# Designing a minibinder against a Reichenbachiella FMN reductase

A leucine ends the chain of the target, an NADPH-dependent FMN reductase from Reichenbachiella. It marks one edge of a site formed by the final helix, a neighboring strand and nearby loops.

Target sequence, possibly one domain of the protein: MAIKEMRILSLIGSSHQNGNTSLVTKRFAEISGSHVVDLGQKDISYYDYGHKNFEDDFLPLIKDFLQNYDTLVLVTPIYWYTMSAEVKTFLDRISDLLTIEKDLGRQLRGKSMALISQTEGDFYHEWFAEPIRLTAKYLGMEFKGHVHVSIEKKGISKSYKKKLEAFAKLLAL

Starting binder, 82 residues: SDRLAELWARFDAAPEDEQPVVLAEILQELDRQGQLDAFKERFGIDMIRIVFLAAINAASPDQVRELADPLERFYDYVESQR

The two are predicted to dock like this:
């Protein structure tokens, strides 16, 4: 199955640079041809009502996505039943696209979003993806789906790789 | 058919966390019986993706491997409908 017609940008949503979330994202990129940005390596600070951080890395990342990609894949560990702080901060900063950069926000319409979550155990919540699905819907983006992968601490199983292969195919559906 | 009836009985008896894998089997049986177009007309093409996403998330490692050929078949089907 060819996936070459989707232009995917995957965001590593972890503070642990060489951890399992980074591993999952890089494996997904090898399979899907996705480009990768590590949110932990970007200067993206919390949402500011005064927009004093408008010159940080958030807007350049959004502009790059809008110009070069069709699908944004968020990759996050599950911390306290939800997304990482890095992903949450990124989502909160979308409010800039509804206020000071409305033209950029309108350009998200018709783009796609998807979600990969990761744990070391077999933990999974069926409603884990709902905040991200609702965010995509509000922005006029298509939410293409959510997959969860588990990675054992030792003796990494190939099963997560097969799950990522299946997900890449499903995104092309 | 008797096979579909067996699969629906398995679905009803299965724990909630296993039901999505059974739904993927039901979809494959509908395809085998030539009923995939009727399924698409009734539920929409996107339901196929929804079923397989749920199945992949629920599946054991061995079950994920077993879903590879069905996914290729359904990718081809969806492409034929565009």
């Amino acid at each position: 199955m060819a996936i070459k017609e989707m232009r995917i940008l995957s965001l590593i949503g972890s503070s642990h640079q060489n951890g399992n979330t980074s591993l999952v994202t890089k494996r997904f990129a090898e399979i899907s041809g996705s480009h990768v940005v590590d949110l932990g390596q970007k200067d993206i600070s919390y949402y500011d009502y005064g927009h004093k951080n408008f010159e940080d890395d958030f807007l350049p990342l959004i502009k790059d996505f809008l110009q070069n990609y069709d699908t944004l894949v968020l990759v996050t560990p599950i911390y306290w039943y939800t997304m990482s702080a890095e992903v949450k901060t990124f989502l909160d900063r979308i409010s800039d696209l509804l206020t000071i950069e409305k033209d950029l926000g309108r350009q998200l319409r018709g783009k796609s979003m998807a979600l990969i979550s990761q744990t070391e155990g077999d933990f999974y919540h069926e409603w884990f993806a709902e905040p991200i699905r609702l965010t995509a819907k509000y922005l006029g983006m298509e939410f293409k789906g959510h997959v969860h992968v588990s990675i054992e601490k030792k003796g990494i199983s190939k099963s997560y790789k097969k799950k990522l292969e299946a997900f890449a195919k499903l995104l092309a559906l | 058919s008797d096979r579909l009836a067996e699969l629906w009985a398995r679905f009803d008896a299965a724990p909630e966390d296993e039901q999505p894998v059974v739904l993927a089997e039901i979809l494959q049986e509908l395809d085998r019986q030539g009923q995939l177009d009727a399924f698409k007309e009734r539920f929409g093409i996107d339901m196929i993706r929804i079923v397989f996403l749920a199945a992949i998330n629920a599946a054991s490692p061995d079950q994920v491997r077993e879903l590879a050929d069905p996914l290729e078949r359904f990718y081809d089907y969806v492409e034929s409908q565009r």

All structures and outcomes here came from a structural model and remain unverified predictions.

Met1, Ala2, Ile3 and residues numbered above 100 belong to the target; all others belong to the binder. Initially, the binder's fourth helix laid Leu53 and Ile56 against the target's final helix, while Arg49 paired with Glu142 and Asn57 hydrogen-bonded to the backbone of His146 and His148. Its fifth helix ran alongside, from Ser159 to the terminal Leu173. Each candidate was built from, and compared with, the incumbent, the best design up to that point.

## 1. V64D+Y75F

In the fifth helix, Val64 rested against Lys162 and Lys163, and Tyr75 against Ala172 and Leu173. The pair of mutations was computed to be unfavorable and was dropped. The model could no longer place the binder reliably. Aspartate might have suited the lysines' charges but offered little to their hydrocarbon stems, though neither mutation was tested separately here.

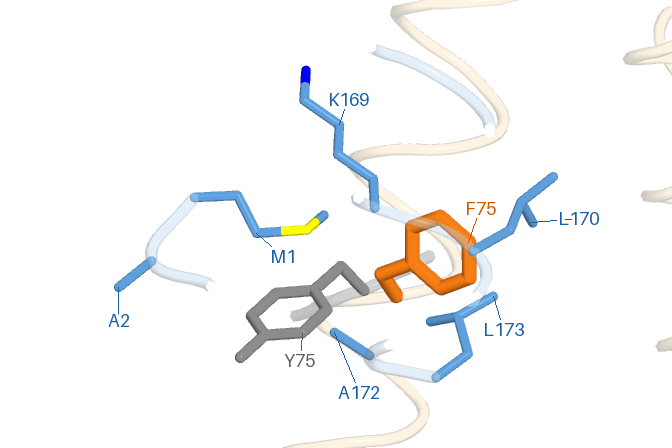
Y75F, laid onto the earlier pose, near Lys169, Leu170, Ala172 and Leu173, with the old side chain gray, the new one orange and target residues blue. In every panel, a dashed line is a polar contact in that particular model; a bond that most other predictions lack is treated as absent in the text.

## 2. A68Q

Ala68, in the fifth helix, only grazed Lys169. Glutamine was computed to be neutral, so the incumbent stayed. The longer side chain reached Lys162 and hydrogen-bonded to Glu165, perhaps gaining little because an exposed hydrogen bond merely replaces one with water.

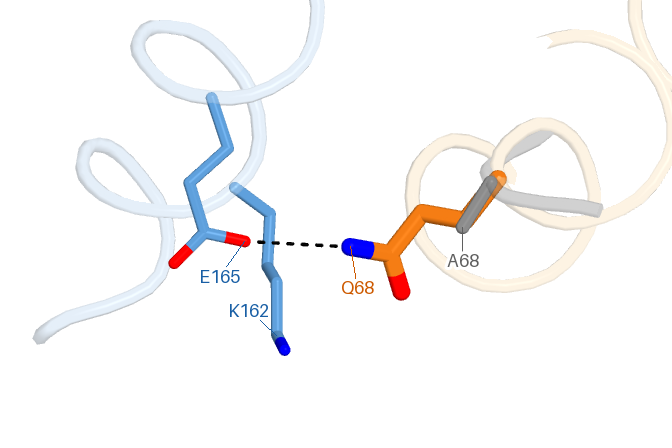
A68Q with the target's Lys162 and Glu165.

## 3. V64I+R65E

Val64 lay against Lys162 and Lys163, while its neighbor Arg65 just brushed Lys162. This candidate was computed to be strongly favorable and became the incumbent. Ile64 kept valine's partners, Glu65 settled against Lys162, and Ile45 now met Leu173. A larger hydrophobic group probably covered the lysine stems better, and reversing the charge suited a positive patch, but the shares of credit could not be separated.

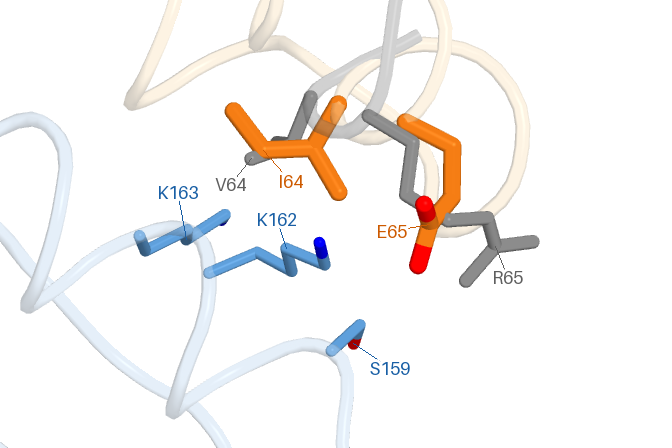
V64I+R65E beside Ser159, Lys162 and Lys163.

## 4. D46L+N57D+E65L

In the fourth helix, Asp46 sat near the similarly charged Glu142, and Asn57 touched Tyr124 and Val147 while bonding to the backbone of His146 and His148. Glu65 leaned on Lys162. The combination was computed to be strongly unfavorable and was discarded. No dependable pose emerged. N57D was a plausible cause, since aspartate cannot donate a hydrogen bond to a backbone carbonyl, but the other mutations could have contributed.

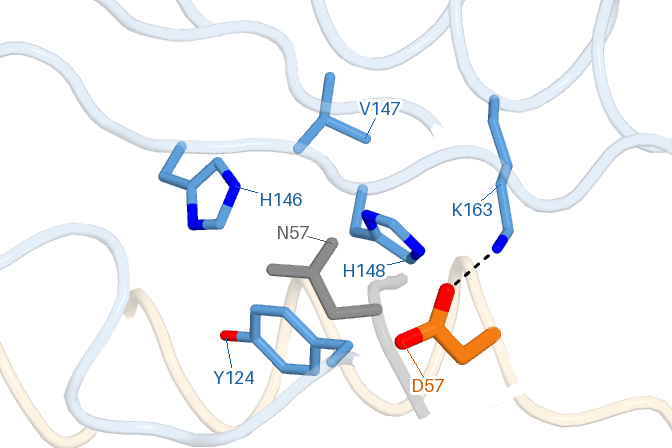
N57D among Tyr124, His146, Val147, His148 and Lys163.

## 5. Y75F

Tyr75 now contacted Met1, Lys169, Ala172 and Leu173. Removing its hydroxyl was computed to be favorable, and the mutation was kept. Phe75 lay on Ala166, Lys169 and Leu170, and the backbones of Ile56 and Ala59 gained hydrogen bonds to Lys163. A purely nonpolar ring probably sat more comfortably on this helix face. In hindsight, V64D was the likelier problem in candidate 1, although the background differed.

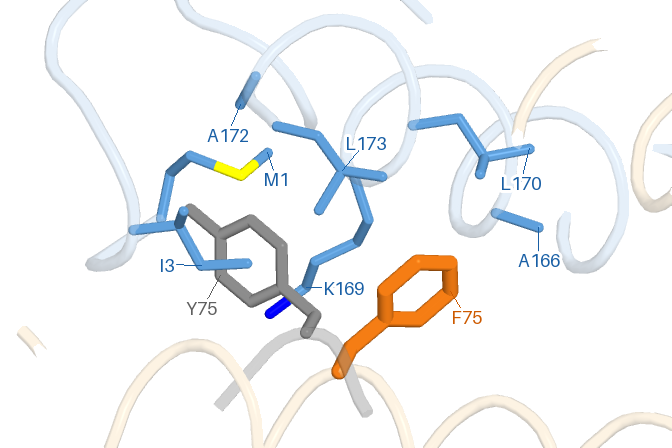
Y75F with Met1, Ile3, Ala166, Lys169, Leu170, Ala172 and Leu173.

## 6. E65I+V78L+E79T

Glu65 formed a salt bridge with Lys162. Farther along the fifth helix, Val78 skimmed Leu173, and Glu79 had no lasting partner. Together the mutations were computed to be strongly unfavorable, leaving the incumbent in place. Leu78 pressed on Leu173 and Thr79 grazed the target's termini, but Ile65 lost touch with the target. The missing salt bridge may have outweighed the added packing.

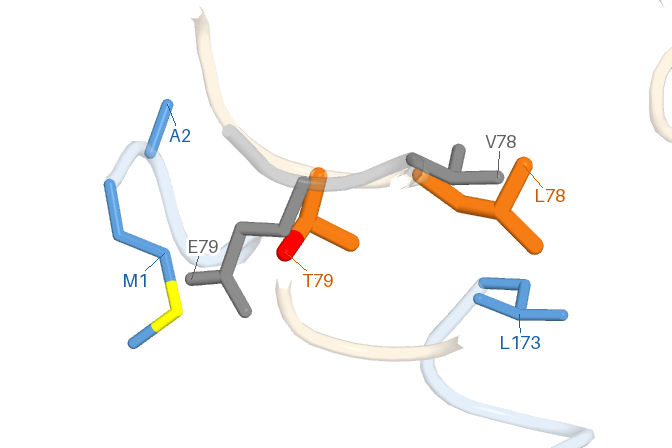
E79T and V78L near Met1, Ala2 and Leu173, with the old binder laid onto the new pose.

## 7. E16F+F52L

Glu16, in the second helix, lay near another negative charge, Glu126, while Phe52 in the fourth covered Leu170. The result was computed to be strongly unfavorable and was not retained. Phe16 found no stable partner, Leu52 still touched Leu170, and Asn57 lost its hydrogen bond to Tyr124. A smaller residue at 52 may have loosened the packing, or a ring at 16 may have unsettled the binder.

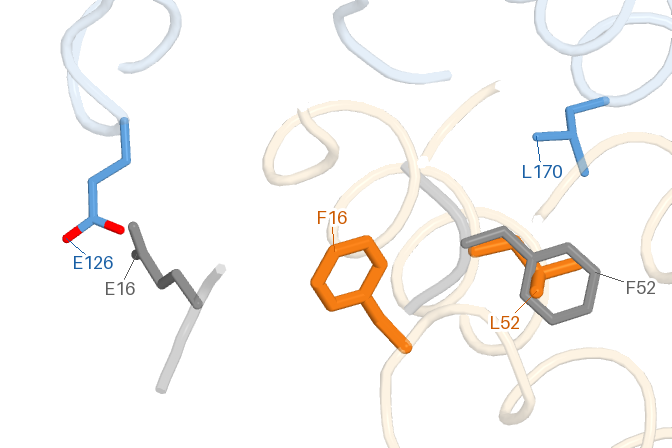
F52L and E16F with Leu170 and Glu126.

## 8. L53Y+F75D

Leu53 nestled against Gly145, Phe167 and Leu170, and Phe75 covered Ala166, Lys169 and Leu170. Replacing both was computed to be strongly unfavorable, and the candidate was rejected. Its placement became uncertain. Tyrosine was probably too bulky for the recess and aspartate too polar for the helix face, and either might have sufficed.

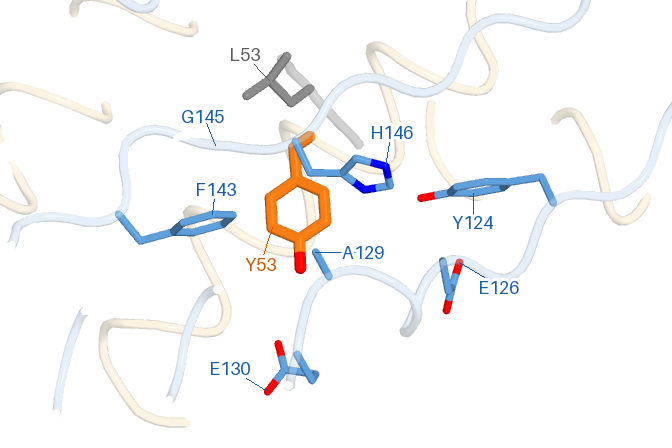
L53Y amid Tyr124, Glu126, Ala129, Glu130, Phe143, Gly145 and His146.

## 9. K40V

Lys40, in the third helix, made no persistent contact with the target. Valine there was computed to be strongly unfavorable and was set aside. It made no steady contact either, while Ile45 left Leu173, Asn57 lost its bond to Tyr124, and Leu71 gained packing on Ala166 and Leu170. The effect seemed indirect, and the contacts did not explain its size.

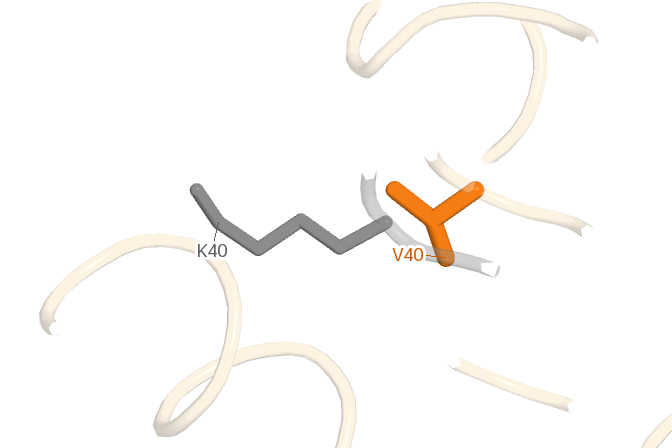
K40V, with no target residue close enough to be drawn.

## 10. E65K+F75P

Glu65 paired with Lys162, and Phe75 lay along the target's final helix. This candidate was computed to be strongly unfavorable, so both residues stayed. Neither replacement held a contact, and the binder shifted, bringing Glu18 to Lys162 and Leu27 to Leu173. Lysine probably repelled the positive patch, while proline removed the ring and likely distorted the middle of the fifth helix.

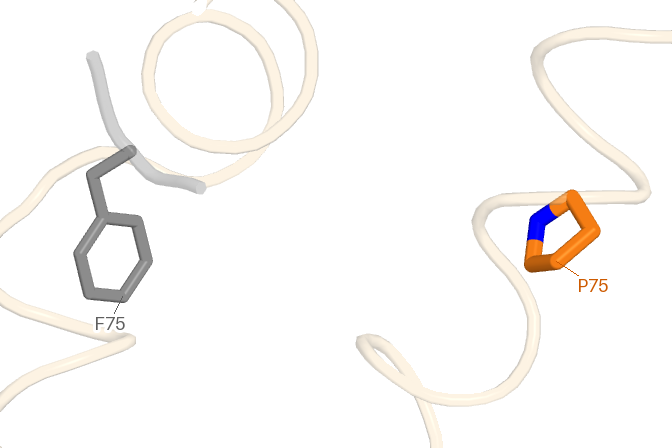
F75P, with the old binder laid onto the new pose and no target residue close enough to be drawn.

## 11. E16W+A59E

Glu16 sat near Glu126, and Ala59, in the loop after the fourth helix, hydrogen-bonded to Lys163 through its backbone. The mutations were computed to be strongly unfavorable and went no further. The pose moved: Trp16 engaged nothing steadily, Glu59 hardly reached Lys163, and the backbone bonds from positions 56 and 59 to that lysine disappeared. An opposite charge apparently could not replace that geometry, though either mutation might have caused the shift.

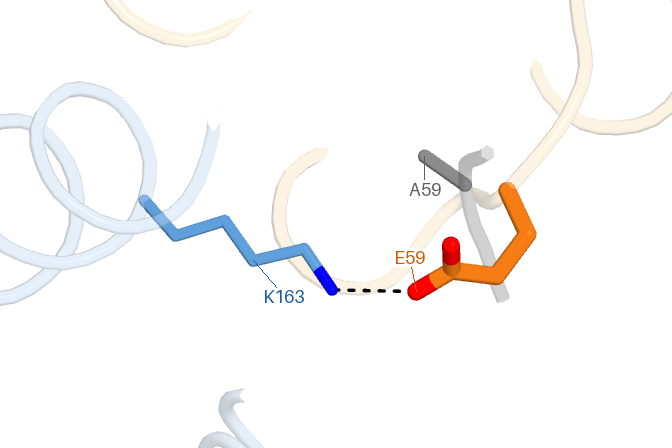
A59E beside Lys163.

## 12. A54R

Ala54, in the fourth helix, had no regular target partner. Arginine was computed to be about neutral and was not adopted. It did form a salt bridge with Glu126, but the cost of shedding water and fixing a flexible side chain may have cancelled the gain.

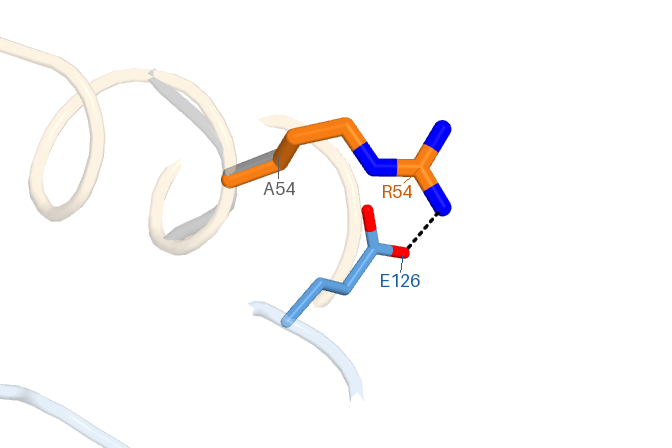
A54R with Glu126.

## 13. I56N

Ile56, in the fourth helix, lay against Lys163 and bonded to it through its backbone. The switch to asparagine was computed to be strongly unfavorable, and isoleucine remained. The model found no trustworthy pose. Asparagine has the same backbone atoms, so the likely problem was a polar amide in a position needing hydrophobic bulk.

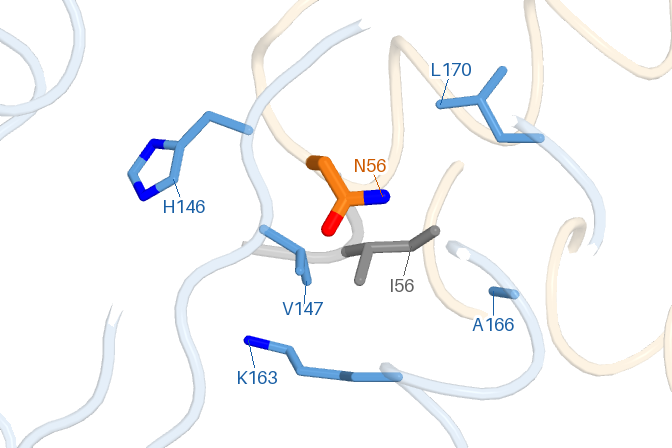
I56N among His146, Val147, Lys163, Ala166 and Leu170.

## 14. I45F

Ile45, early in the fourth helix, touched Leu173. Phenylalanine was computed to be strongly unfavorable and was dropped. The ring still met Leu173, but Arg49 lost its packing on Leu170 and its bond to the Leu171 backbone. Despite new contacts elsewhere, the extra bulk may have crowded the target's tail.

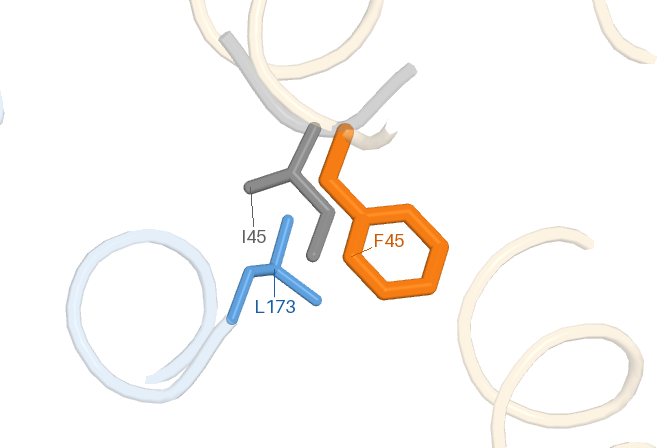
I45F beside Leu173.

## 15. K40V+I45P+A54R

Lys40 and Ala54 had no steady partners, while Ile45 rested on Leu173. The trio was computed to be favorable and became the incumbent. Val40 met Met1, Pro45 and Ile48 each touched Met1 and Leu173, Leu53 reached Val147, and Arg54 paired with Glu126.

Alone, K40V had been strongly unfavorable and A54R neutral, which suggested that I45P changed their context. Proline is often tolerated at the start of a helix, and this compact residue may have let a hydrophobic cluster close around both target termini. It was never tested alone, however.

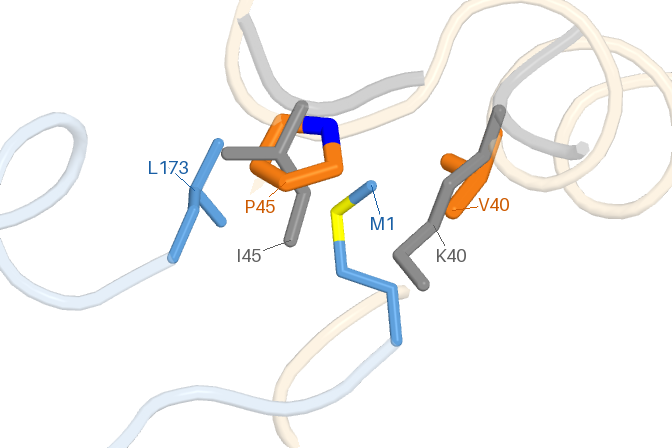
I45P and K40V with Met1 and Leu173.

## 16. V78I

Val78, late in the fifth helix, now lay against Ala2 and Ile3. Isoleucine was computed to be essentially neutral, so valine stayed. The partners were unchanged, suggesting that this edge had room for an extra methylene group but little use for it.

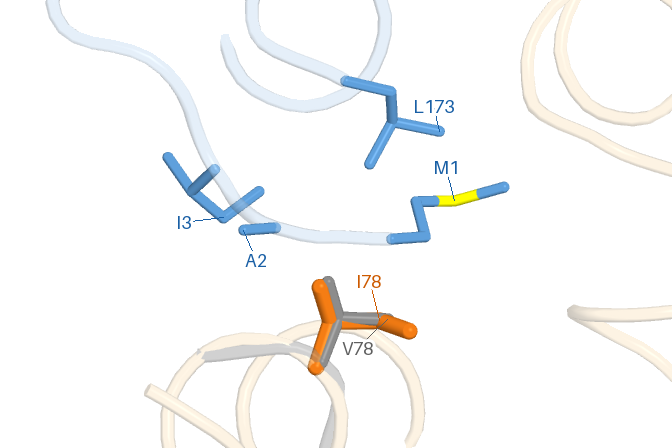
V78I near Met1, Ala2, Ile3 and Leu173.

## 17. P61E

Pro61, at the start of the fifth helix, lightly touched Ser159. Glutamate was computed to be unfavorable and was not kept. It hydrogen-bonded to Ser157 and rested on Ser159, but Val40 and Pro45 lost Met1. Proline's rigidity may have helped set an orientation that mattered at the far end of the interface.

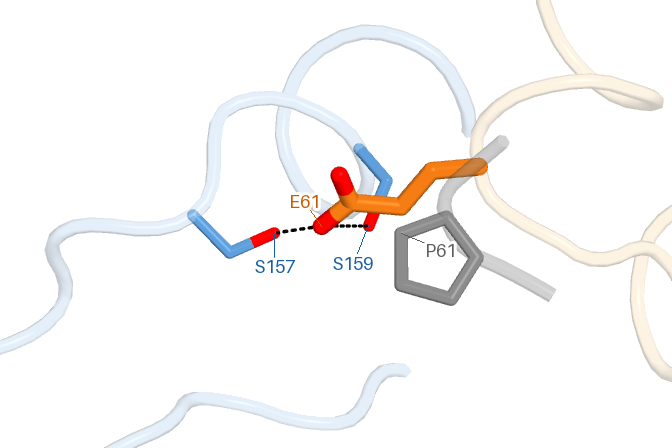
P61E with Ser157 and Ser159.

## The final design

Candidate 15 was the best overall, carrying K40V+I45P+A54R+V64I+R65E+Y75F. Relative to the start it was computed to be strongly favorable, and its interface was modelled with confidence.

Final sequence: SDRLAELWARFDAAPEDEQPVVLAEILQELDRQGQLDAFVERFGPDMIRIVFLRAINAASPDQIEELADPLERFFDYVESQR

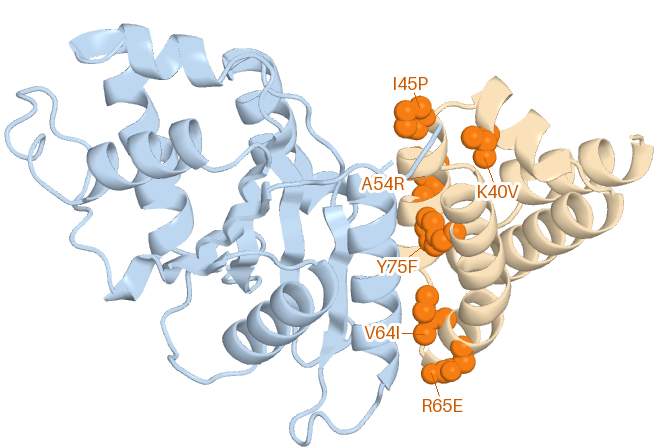
The final complex, with the target pale blue, the binder pale orange and side chains that differ from the start shown as orange spheres.

## What this target wants from a binder

The predictions favored a hydrophobic center against the target's final helix: Phe52 and Phe75 on Leu170, Leu53 beside Val147 and Phe167, and Ile56 and Ile64 against Lys163. Single mutations supported positions 56 and 75, whereas the evidence for 52, 53 and 64 came from combinations.

Around that center, the favored designs kept Asn57 bonded to the backbone of His146 and His148, Arg49 paired with Glu142, and Glu65 paired with Lys162. The Arg54 salt bridge to Glu126 added little alone. At the target's termini, the model preferred compact nonpolar residues, with Val40 favored only alongside Pro45 and Arg54, and valine or isoleucine serving equally at 78.

The predictions argued against polar or charged replacements in the hydrophobic center, aromatic bulk at 45, proline within the fifth helix, and glutamate in place of Pro61. Every candidate that replaced Glu16 or Glu65 also fared poorly, though always with other mutations present. Overall, the model favored snug nonpolar packing and an undisturbed pose over additional hydrogen bonds at the rim.